# Nanobody variants against a carrier domain-containing protein from Actinomycetes

Target, an Actinomycetes carrier domain-containing protein: MADVDTSATRQGPQGLDGLAAALAQAWHGVLGSLPGDDSDFYEAGGTSIDAARIASQAAEFAPDVEDLDVALMTALLDEARFGDVRRLGLESIDRARGGSA

Starting nanobody, numbered sequentially along the chain: EVQLVESGGGVVQPGGSLRLSCAASGFTLEDADLYWYRQAAGIERELIASILDGDYIFYVDSVKGRFTISRDNSENTMYLQMNSLRAEDTGLYYCAADPDGRVPRRRRPLYWGQGTLVTVSS

The two are predicted to dock like this:
Amino acid sequence: MADVDTSATRQGPQGLDGLAAALAQAWHGVLGSLPGDDSDFYEAGGTSIDAARIASQAAEFAPDVEDLDVALMTALLDEARFGDVRRLGLESIDRARGGSA
Amino acid sequence: EVQLVESGGGVVQPGGSLRLSCAASGFTLEDADLYWYRQAAGIERELIASILDGDYIFYVDSVKGRFTISRDNSENTMYLQMNSLRAEDTGLYYCAADPDGRVPRRRRPLYWGQGTLVTVSS
Repeated sequence: MADVDTSATRQGPQGLDGLAAALAQAWHGVLGSLPGDDSDFYEAGGTSIDAARIASQAAEFAPDVEDLDVALMTALLDEARFGDVRRLGLESIDRARGGSA
Repeated sequence: EVQLVESGGGVVQPGGSLRLSCAASGFTLEDADLYWYRQAAGIERELIASILDGDYIFYVDSVKGRFTISRDNSENTMYLQMNSLRAEDTGLYYCAADPDGRVPRRRRPLYWGQGTLVTVSS
């Protein structure tokens, strides 16, 4: 089924949606389950090493962004919720790239 | 009872070096997640280095190549070797630990030391 939402937000950060995919892929590969925004890292069985592995793999999406891996790892350990981790990662990328204007 | 005690802070000139120690009691460092944080005046405490689950080590970019985190399991002590110090490194340095970071659990507060002050000035 296609949910035809005539999206009014054509200006979404399309490059930044790739982080969500990279993070979800890394999470799935390390923890064995596909995350939704409400998925909790600890309830999914995540350990500190798992957080480091997920963060390192997902940060490859934007290797030019300083400390993205640390930001993602810290978010996994502290916030735990996939949606929050994705949001914090996107903020880190935006800060690094938006500050050049 | 879990206790972390930092030492080794002091006043140093730019370009100088210091070695911080974090002596642990009440748990074995070997099995723990270990962290160094720092806090400059008026700024939130920030993570700068960690050793996870034995020997997985990472640093924030601002200290890479200058700081080295390590531990000595026989002394149950973690270290932070700080080289090429800059004025921006001035702050209160905390060690922190999660003695059981390998067990998936609900988020728990870290154990924290009292902090040791590092001042980089001429």

All structures and binding changes here are computed predictions, not laboratory measurements.

## 1. P104Y

Against the target, the P104Y form is predicted to perform worse than the reference, here the starting design. In CDR3, P104 rests against target G45. The tyrosine variant cannot be placed reliably, so a poor fit for the larger ring is only an inference.

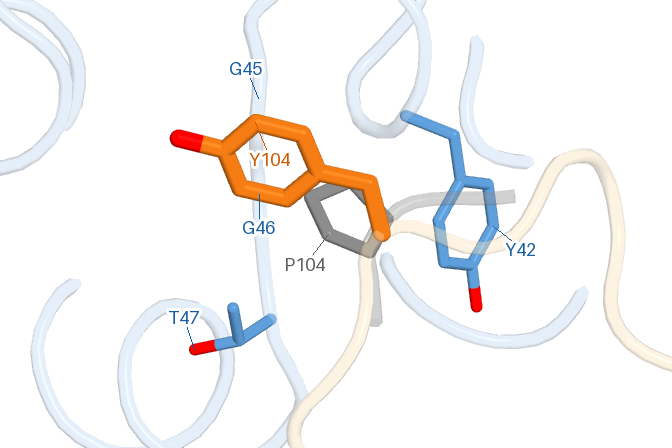
P104Y beside target Y42, G45, G46 and T47, with the old side chain gray, the new one orange and target residues blue. In every panel, a dashed line is a polar contact in that particular model; the text counts only contacts that most of the models share.

## 2. L52Y/G101I/R107W

Here L52Y/G101I/R107W is examined, and predicted binding is greatly diminished. In the reference, CDR2 L52 meets target S48, while in CDR3, G101 grazes target T47 and S48 and R107 contacts target D78 and E79. The variant's binding geometry is uncertain, and no single replacement can be blamed.

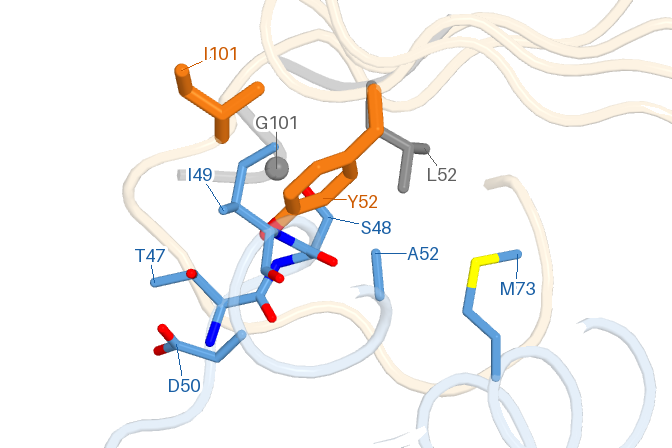
L52Y and G101I laid onto the reference pose, near target T47, S48, I49, A52 and M73.

## 3. P104A/R105K/R107G

The P104A/R105K/R107G variant is modelled as about equal to the reference, which is retained. In CDR3, A104 keeps the contact with target G45, and K105 brushes target Y42 as arginine does. G107 gives up target D78 and E79, a loss perhaps offset by a new salt bridge between binder R106 and target D40.

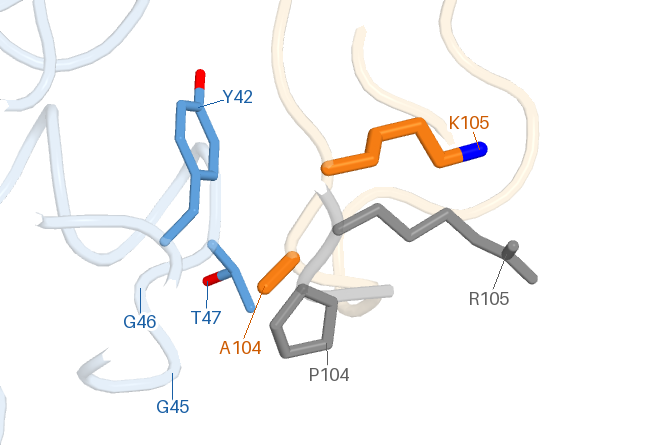
P104A and R105K near target Y42, G45, G46 and T47.

## 4. L52F

L52F is a predicted improvement on the reference. Leucine at this CDR2 position contacts only target S48, whereas phenylalanine also reaches A52 and M73. Binder Y56 gains target R53, and binder F58 gains target A52 and D69. The aromatic ring probably covers this largely nonpolar helical surface more fully. The variant becomes the reference.

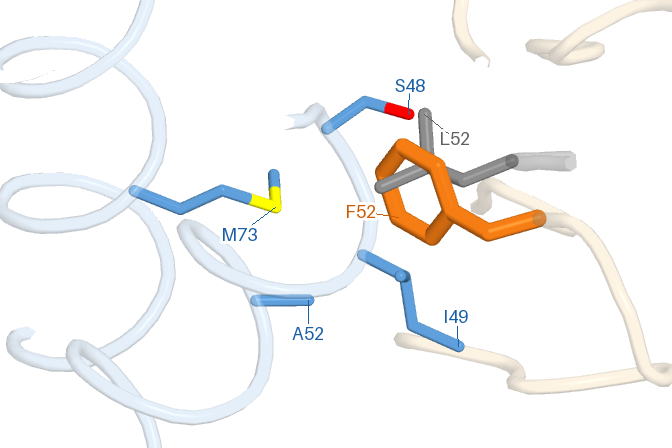
L52F against target S48, I49, A52 and M73.

## 5. R105F

In predicted binding, the R105F variant is impaired. Both side chains only skim target Y42, so the ring adds little despite a faint contact with target G46. Neighbouring binder R106 loses a hydrogen bond to the backbone of target D78, suggesting that CDR3 shifts.

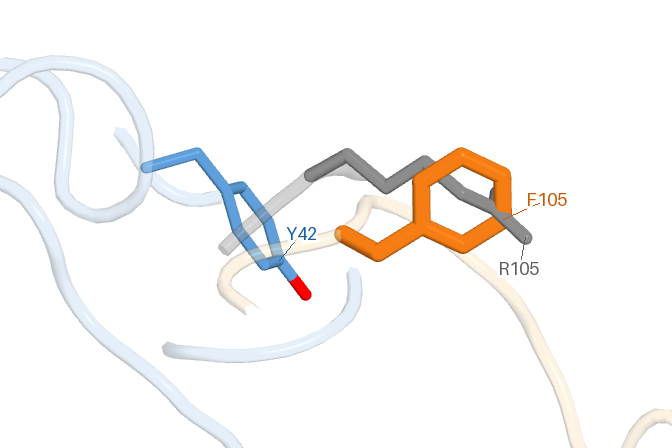
R105F beside target Y42.

## 6. F58L

Against the target, the F58L form is predicted to outperform the reference. In CDR2, leucine keeps target A52 and M73 but releases D69 and V70, and binder Y56 gains a hydrogen bond to target S56. The smaller hydrophobic side chain may let the loop settle more favorably against the helix. F58L joins L52F in the reference.

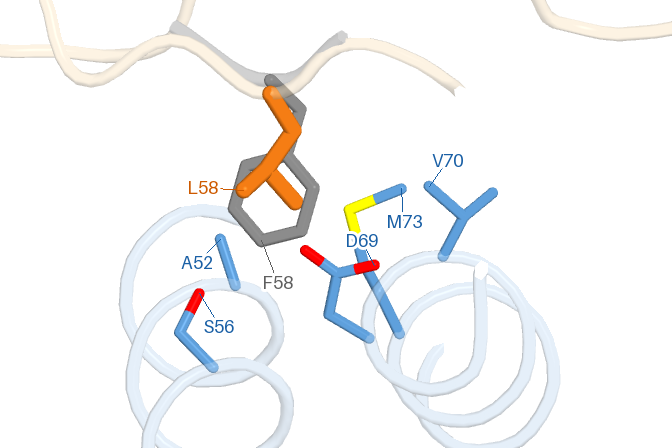
F58L among target A52, S56, D69, V70 and M73.

## 7. R105N

This step examines R105N, which diminishes modelled binding. The marginal contact with target Y42 persists, but binder G101 loses its backbone-to-backbone hydrogen bond with target S48. The cost seems to arise in the surrounding CDR3 loop.

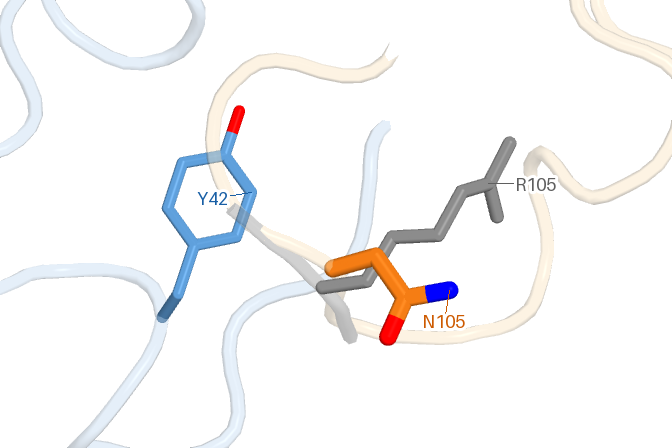
R105N beside target Y42.

## 8. R106S

The R106S variant looks like a worse binder than the reference in the predictions. CDR3 R106 forms a salt bridge with target D40 and lies against Y42, whereas the short, uncharged serine only grazes Y42. Binder G101 also loses its hydrogen bonds to target S48. A new bond from binder R107 to the target D78 backbone apparently does not compensate.

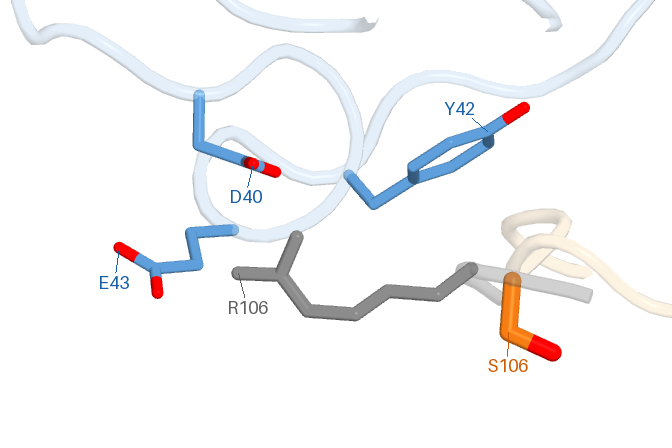
R106S near target D40, Y42 and E43.

## 9. P104Y

P104Y, now on the L52F/F58L background, is a large predicted regression from the reference. Proline sits against target G45 and T47, and tyrosine trades both for target Y42. A compact residue probably suits the close approach of CDR3 to this glycine-rich target loop.

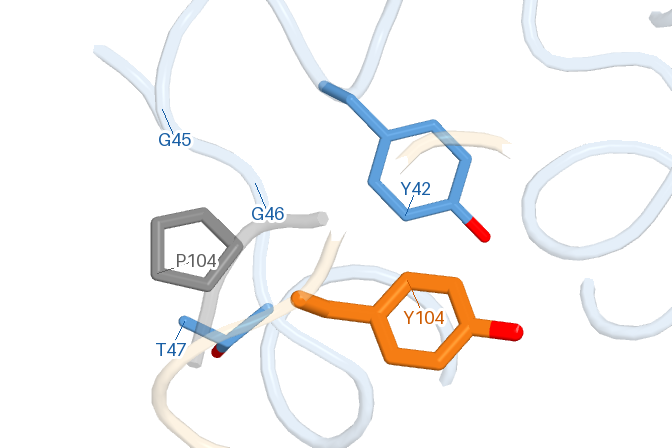
P104Y near target Y42, G45, G46 and T47.

## 10. Y56F/G101P/R108D

In computed binding, the Y56F/G101P/R108D variant is severely impaired. Binder F56 retains target I49, A52 and R53 but lacks the hydroxyl that bonds to target S56. Binder P101, which has no backbone NH, loses the hydrogen bonds to target S48, and binder P104 leaves target G45. Neither arginine nor aspartate at binder position 108 makes a stable contact. The lost hydrogen bonds are plausible causes, but their effects are not separated.

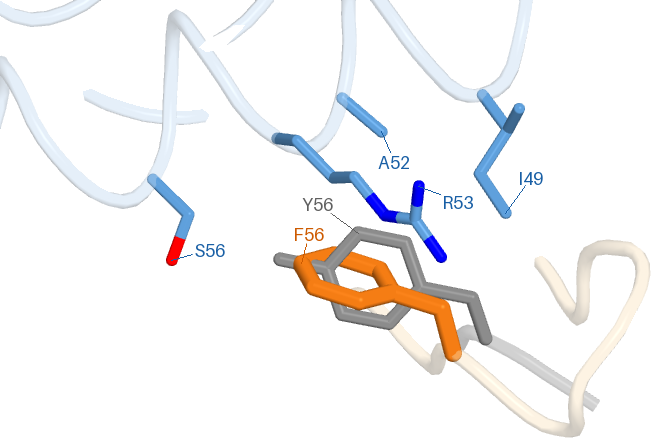
Y56F against target I49, A52, R53 and S56.

## 11. R105S

Against the target, the R105S form is expected to perform far worse than the reference. Serine, like arginine, scarcely meets target Y42, yet binder G101 loses its hydrogen bonds to target S48. As in step 7, position 105 appears to act through loop conformation.

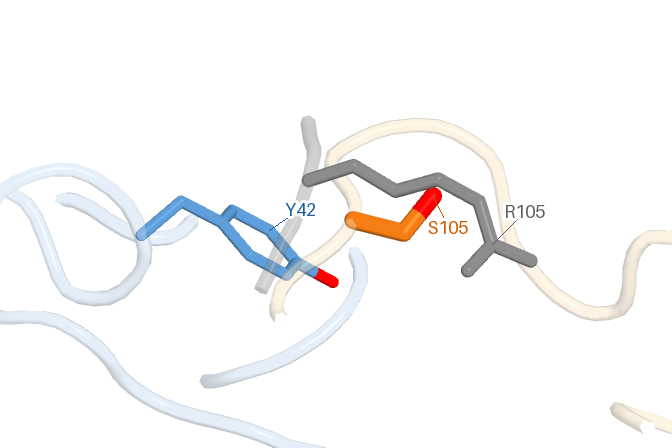
R105S beside target Y42.

## 12. Y56I/Y59F/P104A

Here Y56I/Y59F/P104A is examined, and predicted binding falls sharply. Binder I56 loses the bond to target S56 and only skims I49, A52 and R53, while CDR2 position 59 remains in faint contact with target V70. Binder A104 keeps target G45 but loses T47. Binder F52 also leaves target I49, although binder L58 gains target D69. Looser packing in both loops may explain the combined loss.

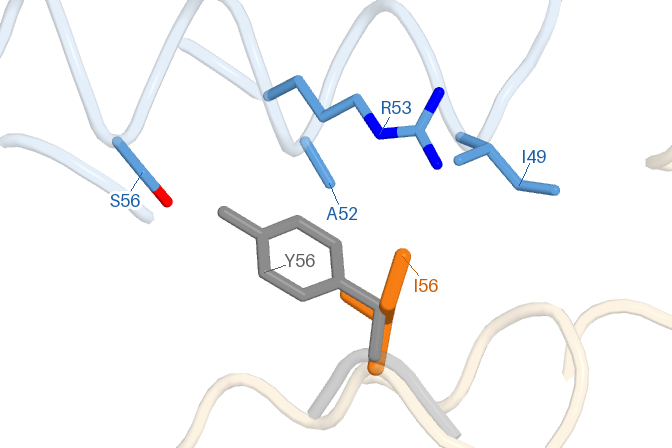
Y56I near target I49, A52, R53 and S56.

## 13. F52M

As modelled, the F52M variant looks like a worse binder than the reference. Methionine holds target S48 and M73 but loses I49 and A52, while framework L47 picks up target V70. Like leucine, it is hydrophobic but seems to lack the breadth to span this patch.

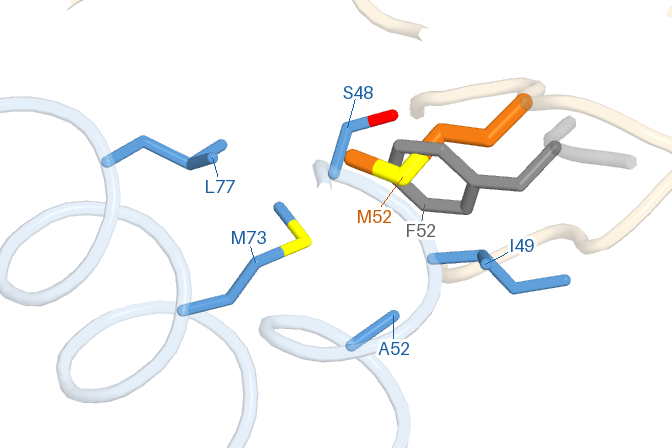
F52M among target S48, I49, A52, M73 and L77.

## 14. Y56I

Y56I alone is a predicted regression from the reference. Isoleucine keeps target I49 but loses A52, R53 and the hydrogen bond to S56, consistent with its shorter reach and missing hydroxyl. Binder F52 again loses target I49, and binder L58 gains target D69. The decline is smaller than in step 12, suggesting that Y59F, P104A or both add a cost there.

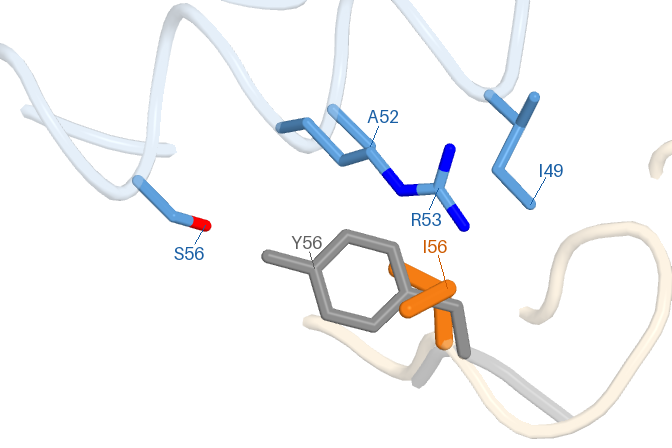
Y56I beside target I49, A52, R53 and S56.

## 15. P104F

In predicted binding, the P104F variant is strongly impaired. Phenylalanine retains target G45 but not T47, and binder G101 loses its backbone-to-backbone bond with target S48. Together with both tyrosine steps, this suggests that aromatic bulk here displaces CDR3.

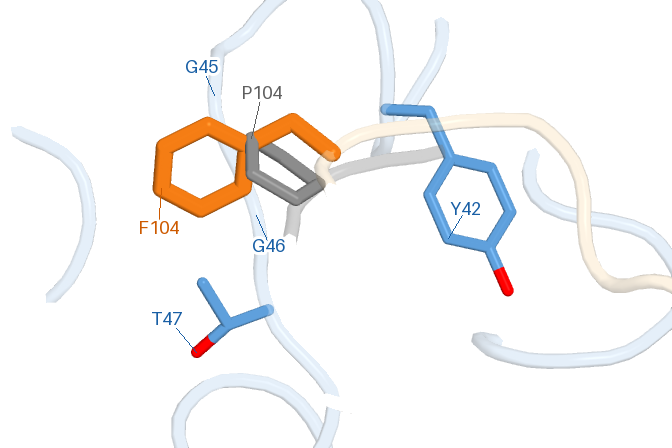
P104F near target Y42, G45, G46 and T47.

## 16. I57T/R105G/P109R

Against the target, the I57T/R105G/P109R form is predicted to perform better than the reference. Binder G105 exchanges a marginal contact with target Y42 for a backbone-to-backbone hydrogen bond with target G46. Positions 57 in CDR2 and 109 in CDR3 have no persistent target contact before or after.

Binder R107 gains target Y42 and a hydrogen bond to the D78 backbone, and framework L47 gains target V70. Binder P104 and R106 release target G45 and Y42, respectively. Glycine may allow a backbone shape unavailable to phenylalanine, asparagine or serine, but its contribution is not isolated. All three replacements are carried forward.

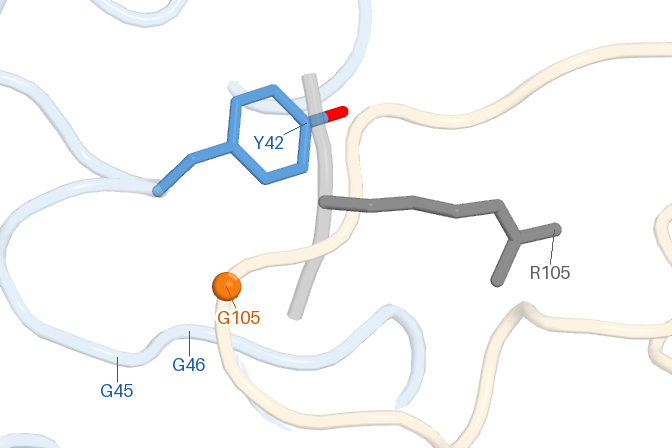
R105G beside target Y42, G45 and G46.

## Final design

The best design is L52F/I57T/F58L/R105G/P109R. It is predicted to bind far better than the start, with a confidently modelled interface.

Final sequence: EVQLVESGGGVVQPGGSLRLSCAASGFTLEDADLYWYRQAAGIERELIASIFDGDYTLYVDSVKGRFTISRDNSENTMYLQMNSLRAEDTGLYYCAADPDGRVPGRRRRLYWGQGTLVTVSS

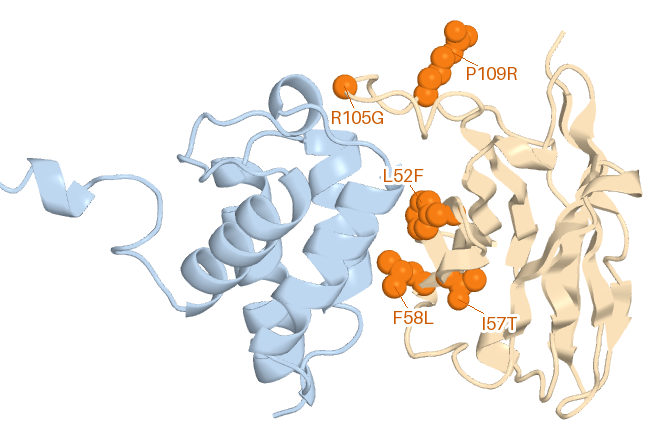
The final complex, with the target pale blue, the binder pale orange and side chains that differ from the start as orange spheres.

## What the predictions favor

On the target's helical face, the predictions favor closely fitted hydrophobic residues in CDR2. Binder F52 spans target S48, I49, A52 and M73, and binder Y56 combines ring packing with a hydrogen bond to target S56. Leucine is preferred to phenylalanine at binder position 58, despite touching less of the target. Binder D33 bonds to target S48, and framework L47, V60 and D61 meet the target's E66, D67 and V70 region, although these binder positions are not varied.

In CDR3, the predictions favor small or compact residues near the target backbone: G101 at target S48, P104 at target T47 and, in combination with T57 and R109, G105 at target G46. Arginines appear to suit the nearby acidic surface. Binder R107 engages target Y42 and the D78 backbone, while binder R108 contacts target Y42 and L77 and forms a salt bridge with D78.

The replacements to avoid, by these predictions, are aromatics at binder position 104, leucine or methionine at 52, isoleucine at 56, serine at 106, and phenylalanine, asparagine or serine at 105. Every variant seen to lose a hydrogen bond between binder G101 and target S48 also falls in predicted binding.